# Nanobody design against a Sphingorhabdus DUF6916 protein

The target is a DUF6916 family protein from Sphingorhabdus sp., possibly a single domain of it.

Target sequence: MSDSEIPFRPMLLEEFTPLLGRVFSADCEPKAAEISLVEAYPLRENAYANRPPFMLIFHSSPEVFLVEGVYVLRCANWGPDRIAIAPIMAPANGMPGQYYQAVFS

Starting nanobody (VHH), numbered sequentially rather than by an antibody scheme: QVQLVESGGGLVQAGGSLRLSCGASGTTGGIFRLGWYRQASGKQRELVASIGIFGVTDYADSVKGRFTISRDNAKNTVYLQMNSLKPEDTAVYYCKAGAIRGGSSYDYWGQGTQVTVSS

Structure prediction before any mutation:
Amino acid sequence: MSDSEIPFRPMLLEEFTPLLGRVFSADCEPKAAEISLVEAYPLRENAYANRPPFMLIFHSSPEVFLVEGVYVLRCANWGPDRIAIAPIMAPANGMPGQYYQAVFS
Amino acid sequence: QVQLVESGGGLVQAGGSLRLSCGASGTTGGIFRLGWYRQASGKQRELVASIGIFGVTDYADSVKGRFTISRDNAKNTVYLQMNSLKPEDTAVYYCKAGAIRGGSSYDYWGQGTQVTVSS
């Protein structure tokens, strides 16, 4: 695919907090998948971190299934950028569908 | 459509406590974040506290350590426990729900409940 055409770059939590509730497209076959940003929060810092660590959580409708991997994501004027995501368990009594985390440490 | 109904506001002396509740009804399945905002006379509306579906909270600096937000996802209800109240906490408190439906995000607001803290 085209992942190698988009370089990795450092990212900060502040890029994502304005995008809470927004739909991102994830490049994948046969067509881009839609995932929505539903959580964005700082993680506990440690003395060795090169940047403030943070977590993003995305949600998709039940028919979307993304395996763990690096995806090119786009949202309005944000991106395209590469983000590693992994599936996680849904919260109790949460929205139906699939959930994914992206950890920046 | 989401309807939000606040309760628990009122008059309280400084140092006292109040607990606000907000129940969400209607098409609530897409709610991913619930919260409380407040607006004092002559000021802009500001975030007080919010909480997501994974229980992640966010608090205004001015209320940290005094206010606690919690939610009951099964009832789609959010609570704000307000302790050690100060006259500066006097405001109309509004419940807000952030929801995702059909790939779009929507904000819903309650009518507001008055909190008045006398010295």

Every structure and outcome described here is computed, not measured.

## The three CDR loops

Trial 1 pairs G52→W in CDR2 with G98→E in CDR3. Predicted binding falls far below that of the starting design, the first incumbent. Binder G52 only grazes target E39, and G98 has no consistent partner. The variant cannot be placed reliably on the target, so the added bulk and the added charge cannot be judged separately.

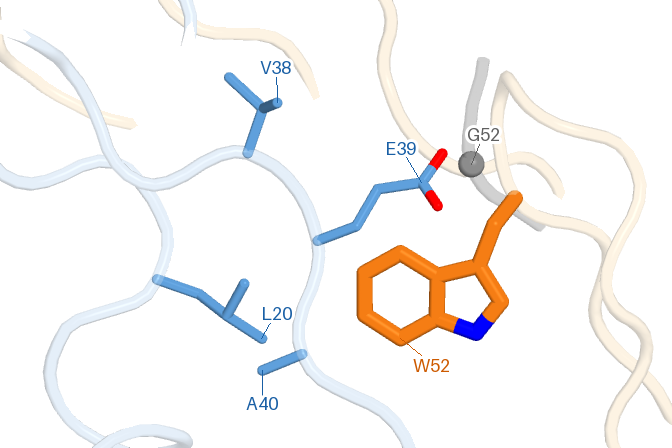
G52→W near target L20, V38, E39 and A40, with the old side chain gray, the new one orange and target residues blue. In every panel, a dashed line is a polar contact in that particular model; the text goes by what most predictions agree on, which may be fewer bonds.

Trial 2 makes I100→L in CDR3, which probably leaves recognition of the target intact. Isoleucine rests on target G21, and leucine keeps that contact while also reaching target S36 and M95. The two side chains match in size and hydrophobicity, and the wider reach brings no evident benefit. The incumbent stays.

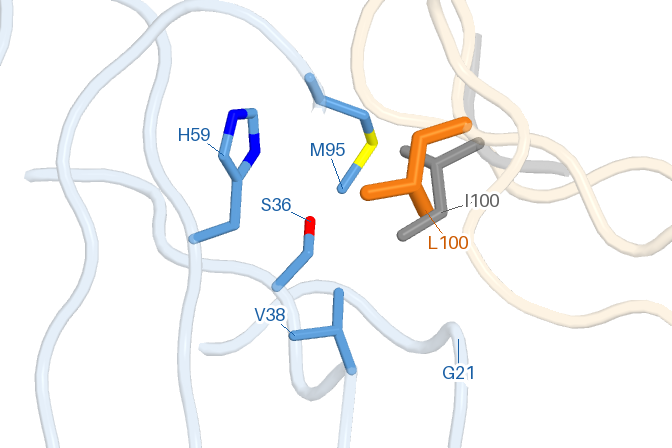
I100→L with target G21, S36, V38, H59 and M95.

Trial 3 tests G29→F in CDR1. The predicted outcome is a large loss of affinity. The glycine just brushes target M95, and with phenylalanine there the binder has no dependable pose. A bulky ring may disturb the loop, but the contacts do not reveal the cause.

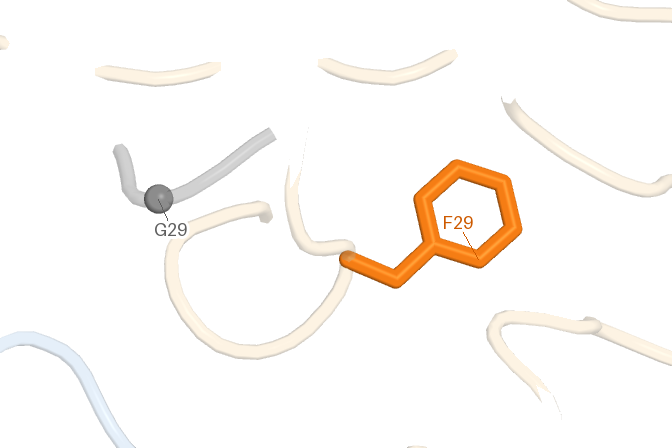
G29→F, with the variant laid onto the earlier design's pose and no target residue close enough to draw.

Trial 4 makes F54→W in CDR2, and modelled binding moves sharply downward. Binder F54 nestles among target E39, I57, I88, P91 and Y99, while its backbone hydrogen-bonds to E39. Tryptophan yields no trustworthy pose. This largely hydrophobic pocket seems to suit a phenyl ring and may lack room for the larger indole.

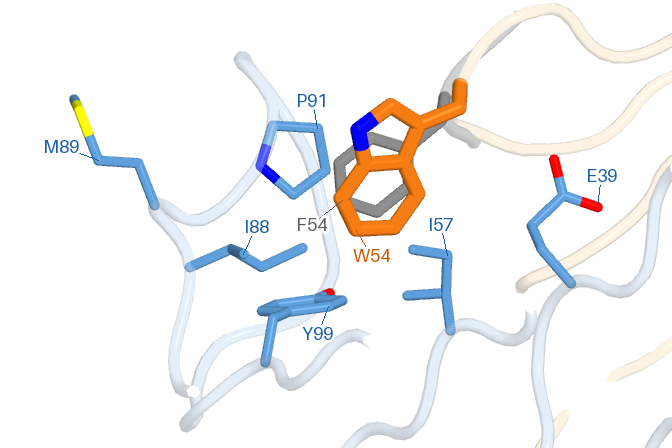
F54→W with target E39, I57, I88, M89, P91 and Y99.

## CDR2 and the target's central strand

Trial 5 combines G52→W, I53→A and V56→G, all in CDR2. Per the model, the set probably enhances recognition of the target, and it becomes the incumbent. Where glycine offered almost nothing, W52 lies across target L20, E39, A40 and Y41. A53 keeps the isoleucine's contact with target P91, gives up Y99 and adds a backbone hydrogen bond to E39. G56 only skims target Y41, whereas valine pressed on both it and E39.

The pose shifts too. Binder F54 gains a backbone hydrogen bond to target Y41, and binder F32 picks up target E39 and Y99. Binder F32 and S105 stop packing on target G21, and the salt bridge from binder R33 to target E39 disappears. Smaller neighbors may make room for the tryptophan, but trial 1 also carried G98→E, so neither trial isolates its effect.

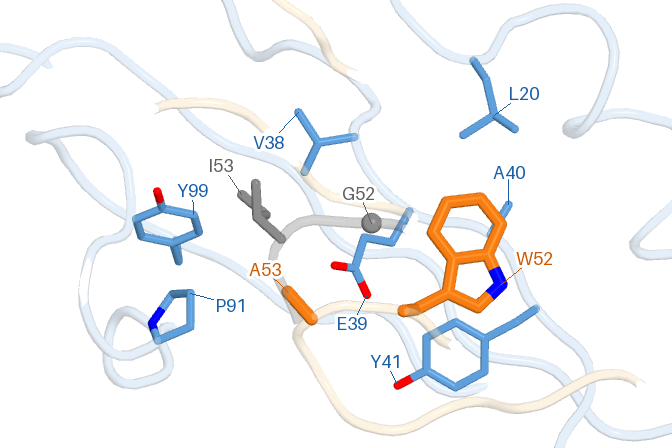
I53→A and G52→W with target L20, V38, E39, A40, Y41, P91 and Y99.

Trial 6 brings together G30→A in CDR1, G55→A in CDR2 and G103→F in CDR3. The prediction is a loss of affinity, so the incumbent holds. A30, like the glycine, hardly meets target M95. A55 turns a faint touch on target Y41 into packing and forms a backbone hydrogen bond to E39. F103 settles on target V23 and E34, where glycine only skirted G21 to V23.

Elsewhere, binder framework residues R71 and N73 reach target N93, and binder F32 returns to target G21. However, F32 loses target E39 and Y99, and binder W52 loses target L20. The new contacts apparently do not make up for those central ones.

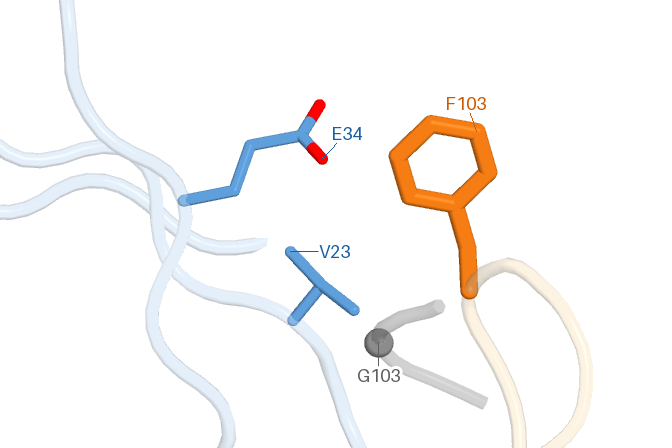
G103→F with target V23 and E34, the old binder laid onto the new pose.

Trial 7 pairs F54→W with G103→Q. Relative to the incumbent, computed binding drops steeply. No reliable pose remains to show either the pocket contacts of binder F54 or the light touch of G103 on target G21 to V23. Trial 4 makes the tryptophan the likelier cause, although the glutamine is not tested alone.

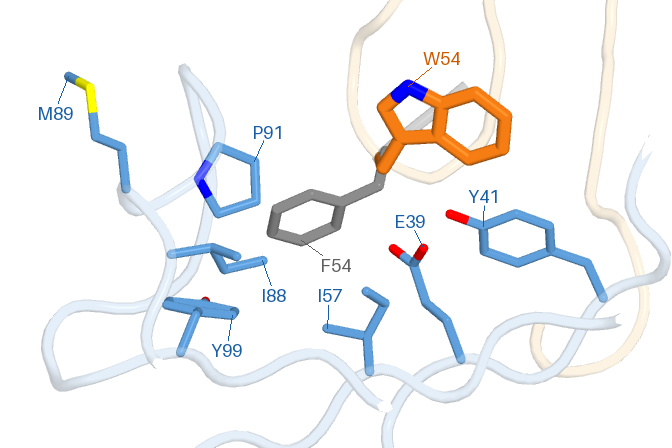
F54→W with target E39, Y41, I57, I88, M89, P91 and Y99.

## CDR1 beside target V38 and M95

Trial 8 makes G29→I, which probably has little effect on recognition. Isoleucine packs against target M95, which the glycine scarcely reached, but the incumbent is retained. Position 29 can evidently take a side chain, so the phenylalanine result in trial 3, on the earlier design, is unlikely to reflect a strict need for glycine.

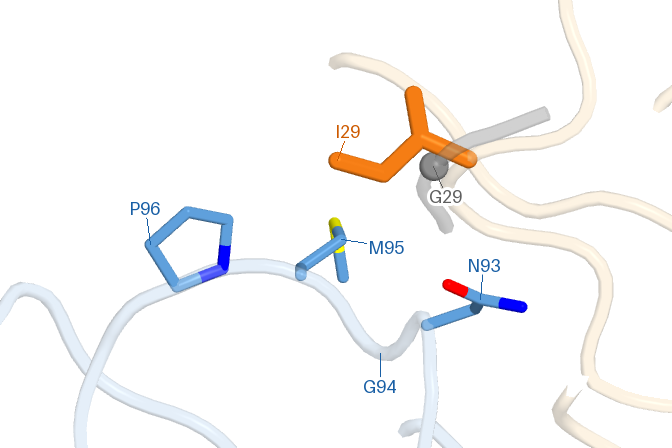
G29→I with target N93, G94, M95 and P96.

Trial 9 tests F32→R, W52→Q and F54→I. The predicted outcome is a severe loss of affinity. Binder F32 covers target V38, E39, M95 and Y99, W52 spans target L20 and E39 to Y41, and F54 fills the pocket. The variant has no credible pose. Removing these aromatic rings together plausibly strips out the core of the interface, though the share of each is unknown.

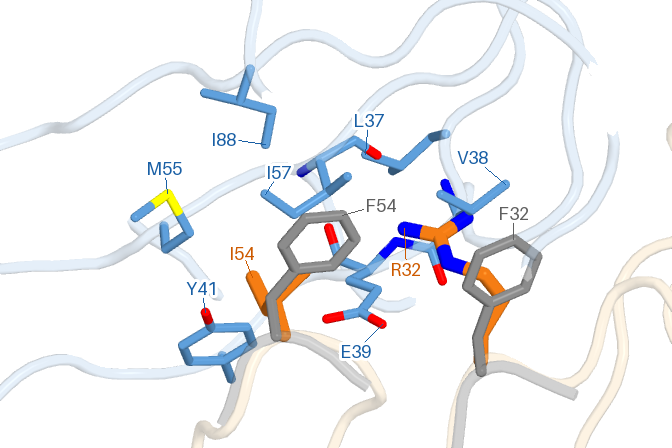
F54→I and F32→R laid onto the earlier design's pose, with target L37, V38, E39, Y41, M55, I57 and I88.

Trial 10 makes F32→V, and modelled binding moves neither up nor down to any clear degree. Valine keeps target V38 but lets go of E39, M95 and Y99. The broad footprint of the phenyl ring therefore seems dispensable, although the incumbent keeps it.

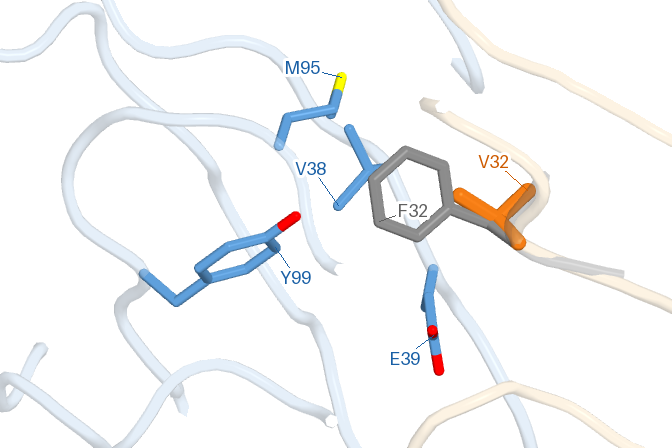
F32→V with target V38, E39, M95 and Y99.

Trial 11 makes F32→L, which the model suggests impairs recognition, and it is not adopted. Leucine, like valine, retains only target V38 from the phenylalanine's partners. The contacts do not explain why these two aliphatic residues fare differently.

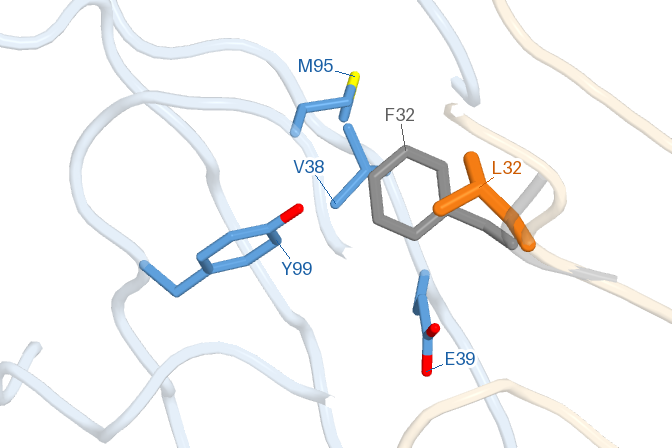
F32→L with target V38, E39, M95 and Y99.

Trial 12 combines F32→L with G56→L and, in CDR3, S105→T. A large loss of affinity is predicted. In the incumbent, binder G56 sits lightly by target Y41, and S105 by target L20 and G21. The variant cannot be positioned with confidence. Since F32→L alone costs less, the other mutations probably contribute, perhaps because a leucine at 56 crowds the loop around W52.

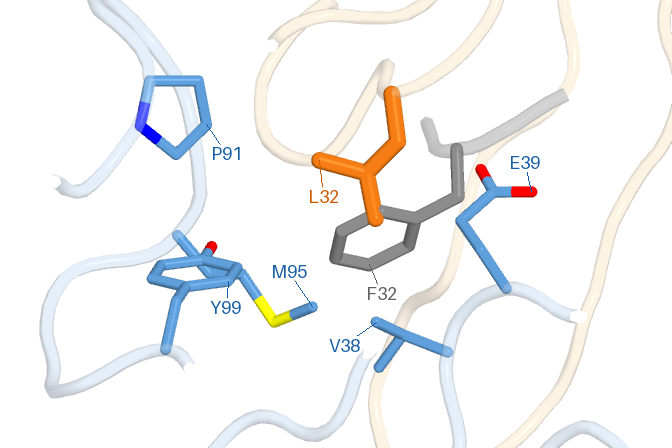
F32→L with target V38, E39, P91, M95 and Y99.

## The flanks of the interface

Trial 13 pairs D58→E in CDR2 with S105→N in CDR3. Per the model, binding moves upward, and this variant becomes the incumbent. Binder D58 has no lasting partner, while the longer glutamate carries the same charge and reaches target P42. The amide of N105 hydrogen-bonds to the backbone of target L20, which serine barely approached. Extra reach on either flank is a plausible explanation, but the credit cannot be divided.

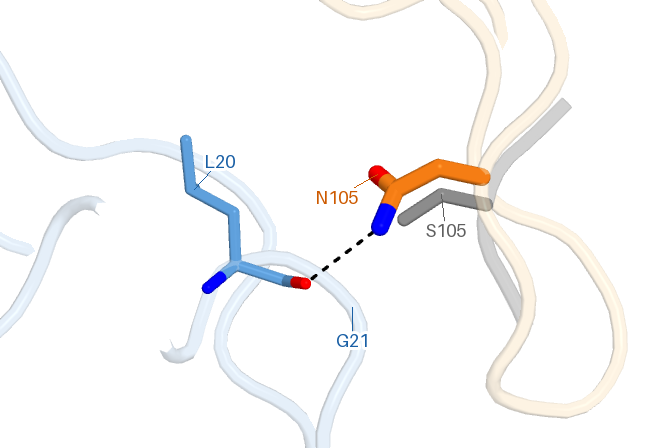
S105→N with target L20 and G21.

Trial 14 combines W52→Y and G56→S, which probably impairs recognition severely. The variant has no reliable pose. Tyrosine is aromatic but may cover less of target L20, E39, A40 and Y41 than tryptophan does. Serine also adds a side chain where glycine passes close to target Y41, and either mutation could be responsible.

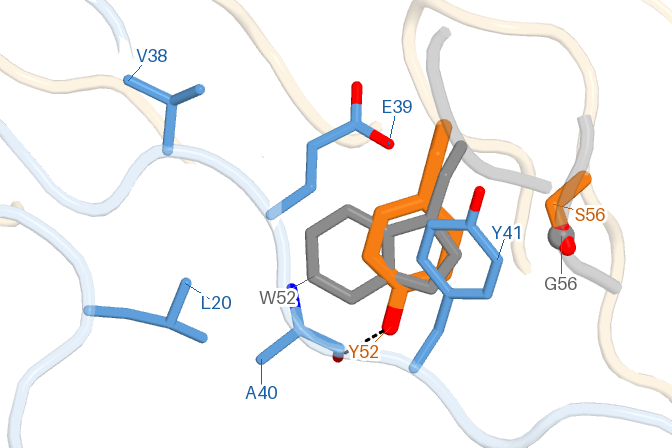
W52→Y and G56→S with target L20, V38, E39, A40 and Y41.

Trial 15 tests I100→L on the current incumbent. The predicted outcome is a loss of affinity, and isoleucine stays. Both side chains rest on target G21 and V38, but with leucine, binder F32 loses target Y99. The different branching may nudge the neighboring CDR1. The same mutation is neutral in trial 2, so its effect seems to depend on the surrounding sequence and pose.

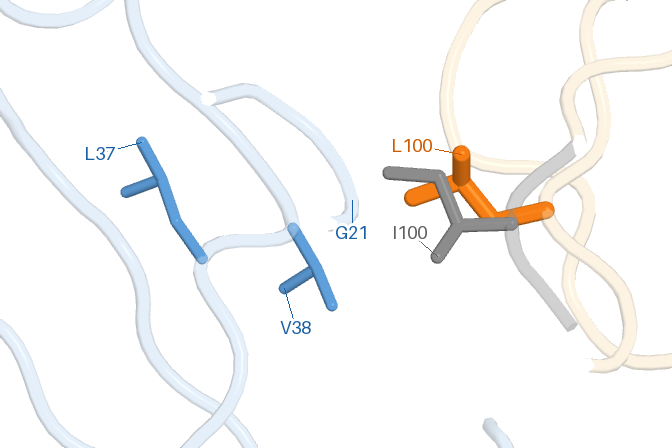
I100→L with target G21, L37 and V38.

## Around target E39 and Y99

Trial 16 makes F32→H. Computed binding rises, and the variant takes over as incumbent. Histidine keeps the phenylalanine's packing on target V38, E39 and Y99, gives up M95 and adds a hydrogen bond to E39. A flat ring with a polar nitrogen suits a spot where hydrophobic surface meets a carboxylate. The hydrogen bond is the likely source of the gain, since phenylalanine, valine and leucine side chains cannot form one.

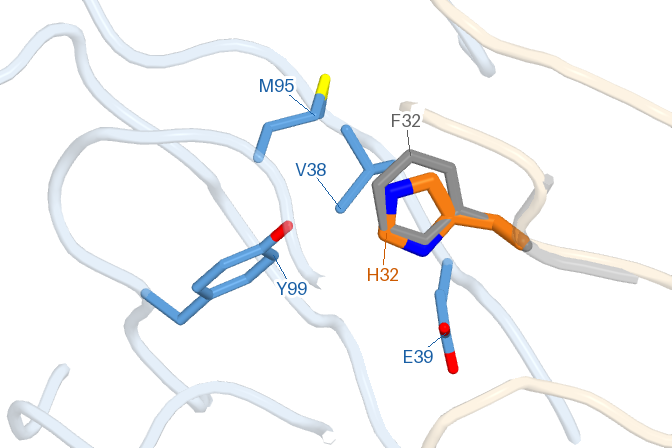
F32→H with target V38, E39, M95 and Y99.

Trial 17 makes F54→L, which probably impairs recognition greatly. Leucine still touches target E39, I57 and P91, but no longer reaches I88 or Y99. The backbone hydrogen bonds from position 54 to target E39 and Y41 vanish, as does the bond from binder H32 to target E39. Hydrophobicity alone appears insufficient: the phenyl ring seems both to fill the pocket and to hold the nearby polar groups in register.

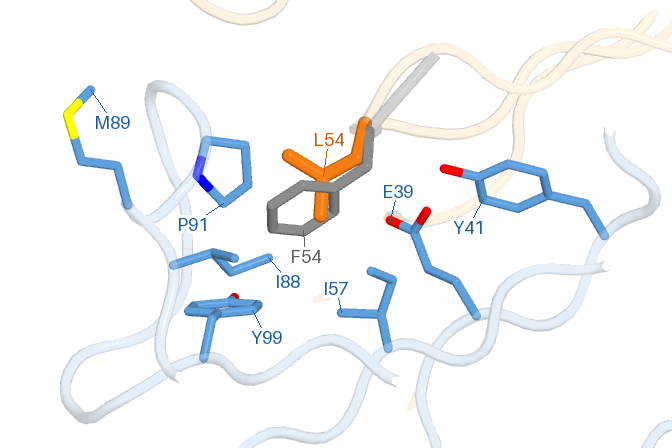
F54→L with target E39, Y41, I57, I88, M89, P91 and Y99.

Trial 18 combines W52→I, F54→L and G103→A. The prediction is a heavy loss of affinity. Smaller aliphatic side chains replace the rings lying on target L20 and Y41 and in the pocket, and no convincing pose emerges. F54→L is already damaging alone, so little can be inferred about I52, or about alanine where binder G103 grazes target G21 and V23.

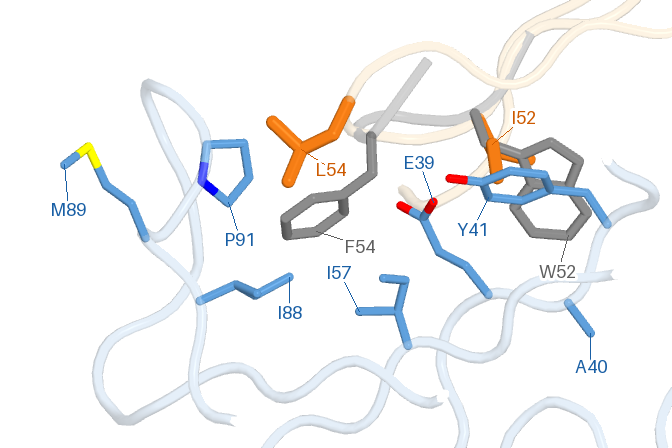
F54→L and W52→I laid onto the earlier design's pose, with target E39, A40, Y41, I57, I88, M89 and P91.

Trial 19 tests F54→G, I100→V and G103→E. Modelled binding falls far below the incumbent's. Glycine leaves nothing to fill the pocket, valine shortens the side chain resting on target L20, G21 and V38, and glutamate adds charge at a position near target V23. The pose is too uncertain to read. The missing ring is the leading suspect, given the other results at 54.

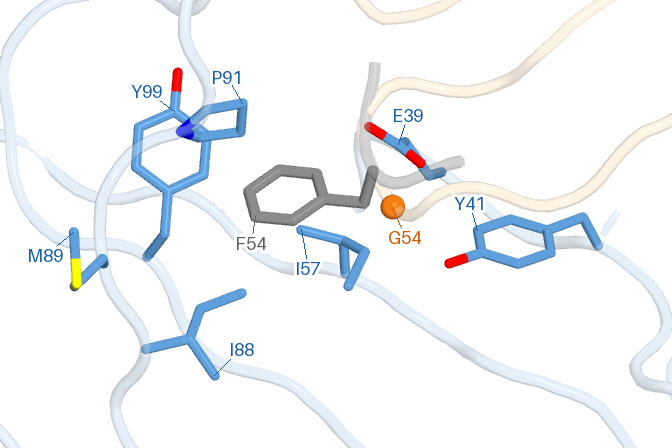
F54→G with target E39, Y41, I57, I88, M89, P91 and Y99.

## The resulting interface

The best design is the incumbent from trial 16, carrying F32→H, G52→W, I53→A, V56→G, D58→E and S105→N. It is predicted to bind far better than the start, and its interface is modelled with confidence.

Final sequence: QVQLVESGGGLVQAGGSLRLSCGASGTTGGIHRLGWYRQASGKQRELVASIWAFGGTEYADSVKGRFTISRDNAKNTVYLQMNSLKPEDTAVYYCKAGAIRGGSNYDYWGQGTQVTVSS

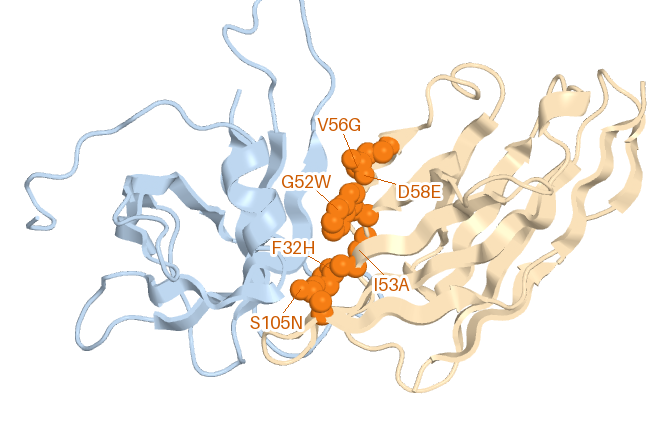
The whole final complex, with the target pale blue, the binder pale orange and side chains that differ from the start as orange spheres.

The predictions favor a binder centered on the target strand from V38 to Y41. Binder position 54 needs phenylalanine in the pocket lined by target E39, I57, I88, P91 and Y99. Backbone hydrogen bonds run from binder F54 to target E39 and Y41, and from A53 to target E39. Beside them, the favored arrangement is a broad tryptophan at 52 with small residues at 53 and 56, a combination supported only as a set. At 32, histidine does best, packing on target V38 and Y99 while hydrogen-bonding to E39.

At the margins, the predictions favor isoleucine at 100 against target L20, G21 and V38. They also favor the pair of E58, reaching target P42, and N105, bonding to the backbone of target L20. Framework residues N73 and A74, never mutated, add backbone hydrogen bonds to target N93, and N73 also rests on target A92.

The main thing to avoid is replacing F54, since every substitute tried, larger or smaller, comes with a large predicted loss. Phenylalanine at 29 and leucine at 32 are also disfavored, as is leucine at 100 in the later pose. Replacing W52 or enlarging G56 looks risky, although both are tested only alongside other mutations. Extra contacts at the rim, such as those to target M95, bring no predicted gain by themselves.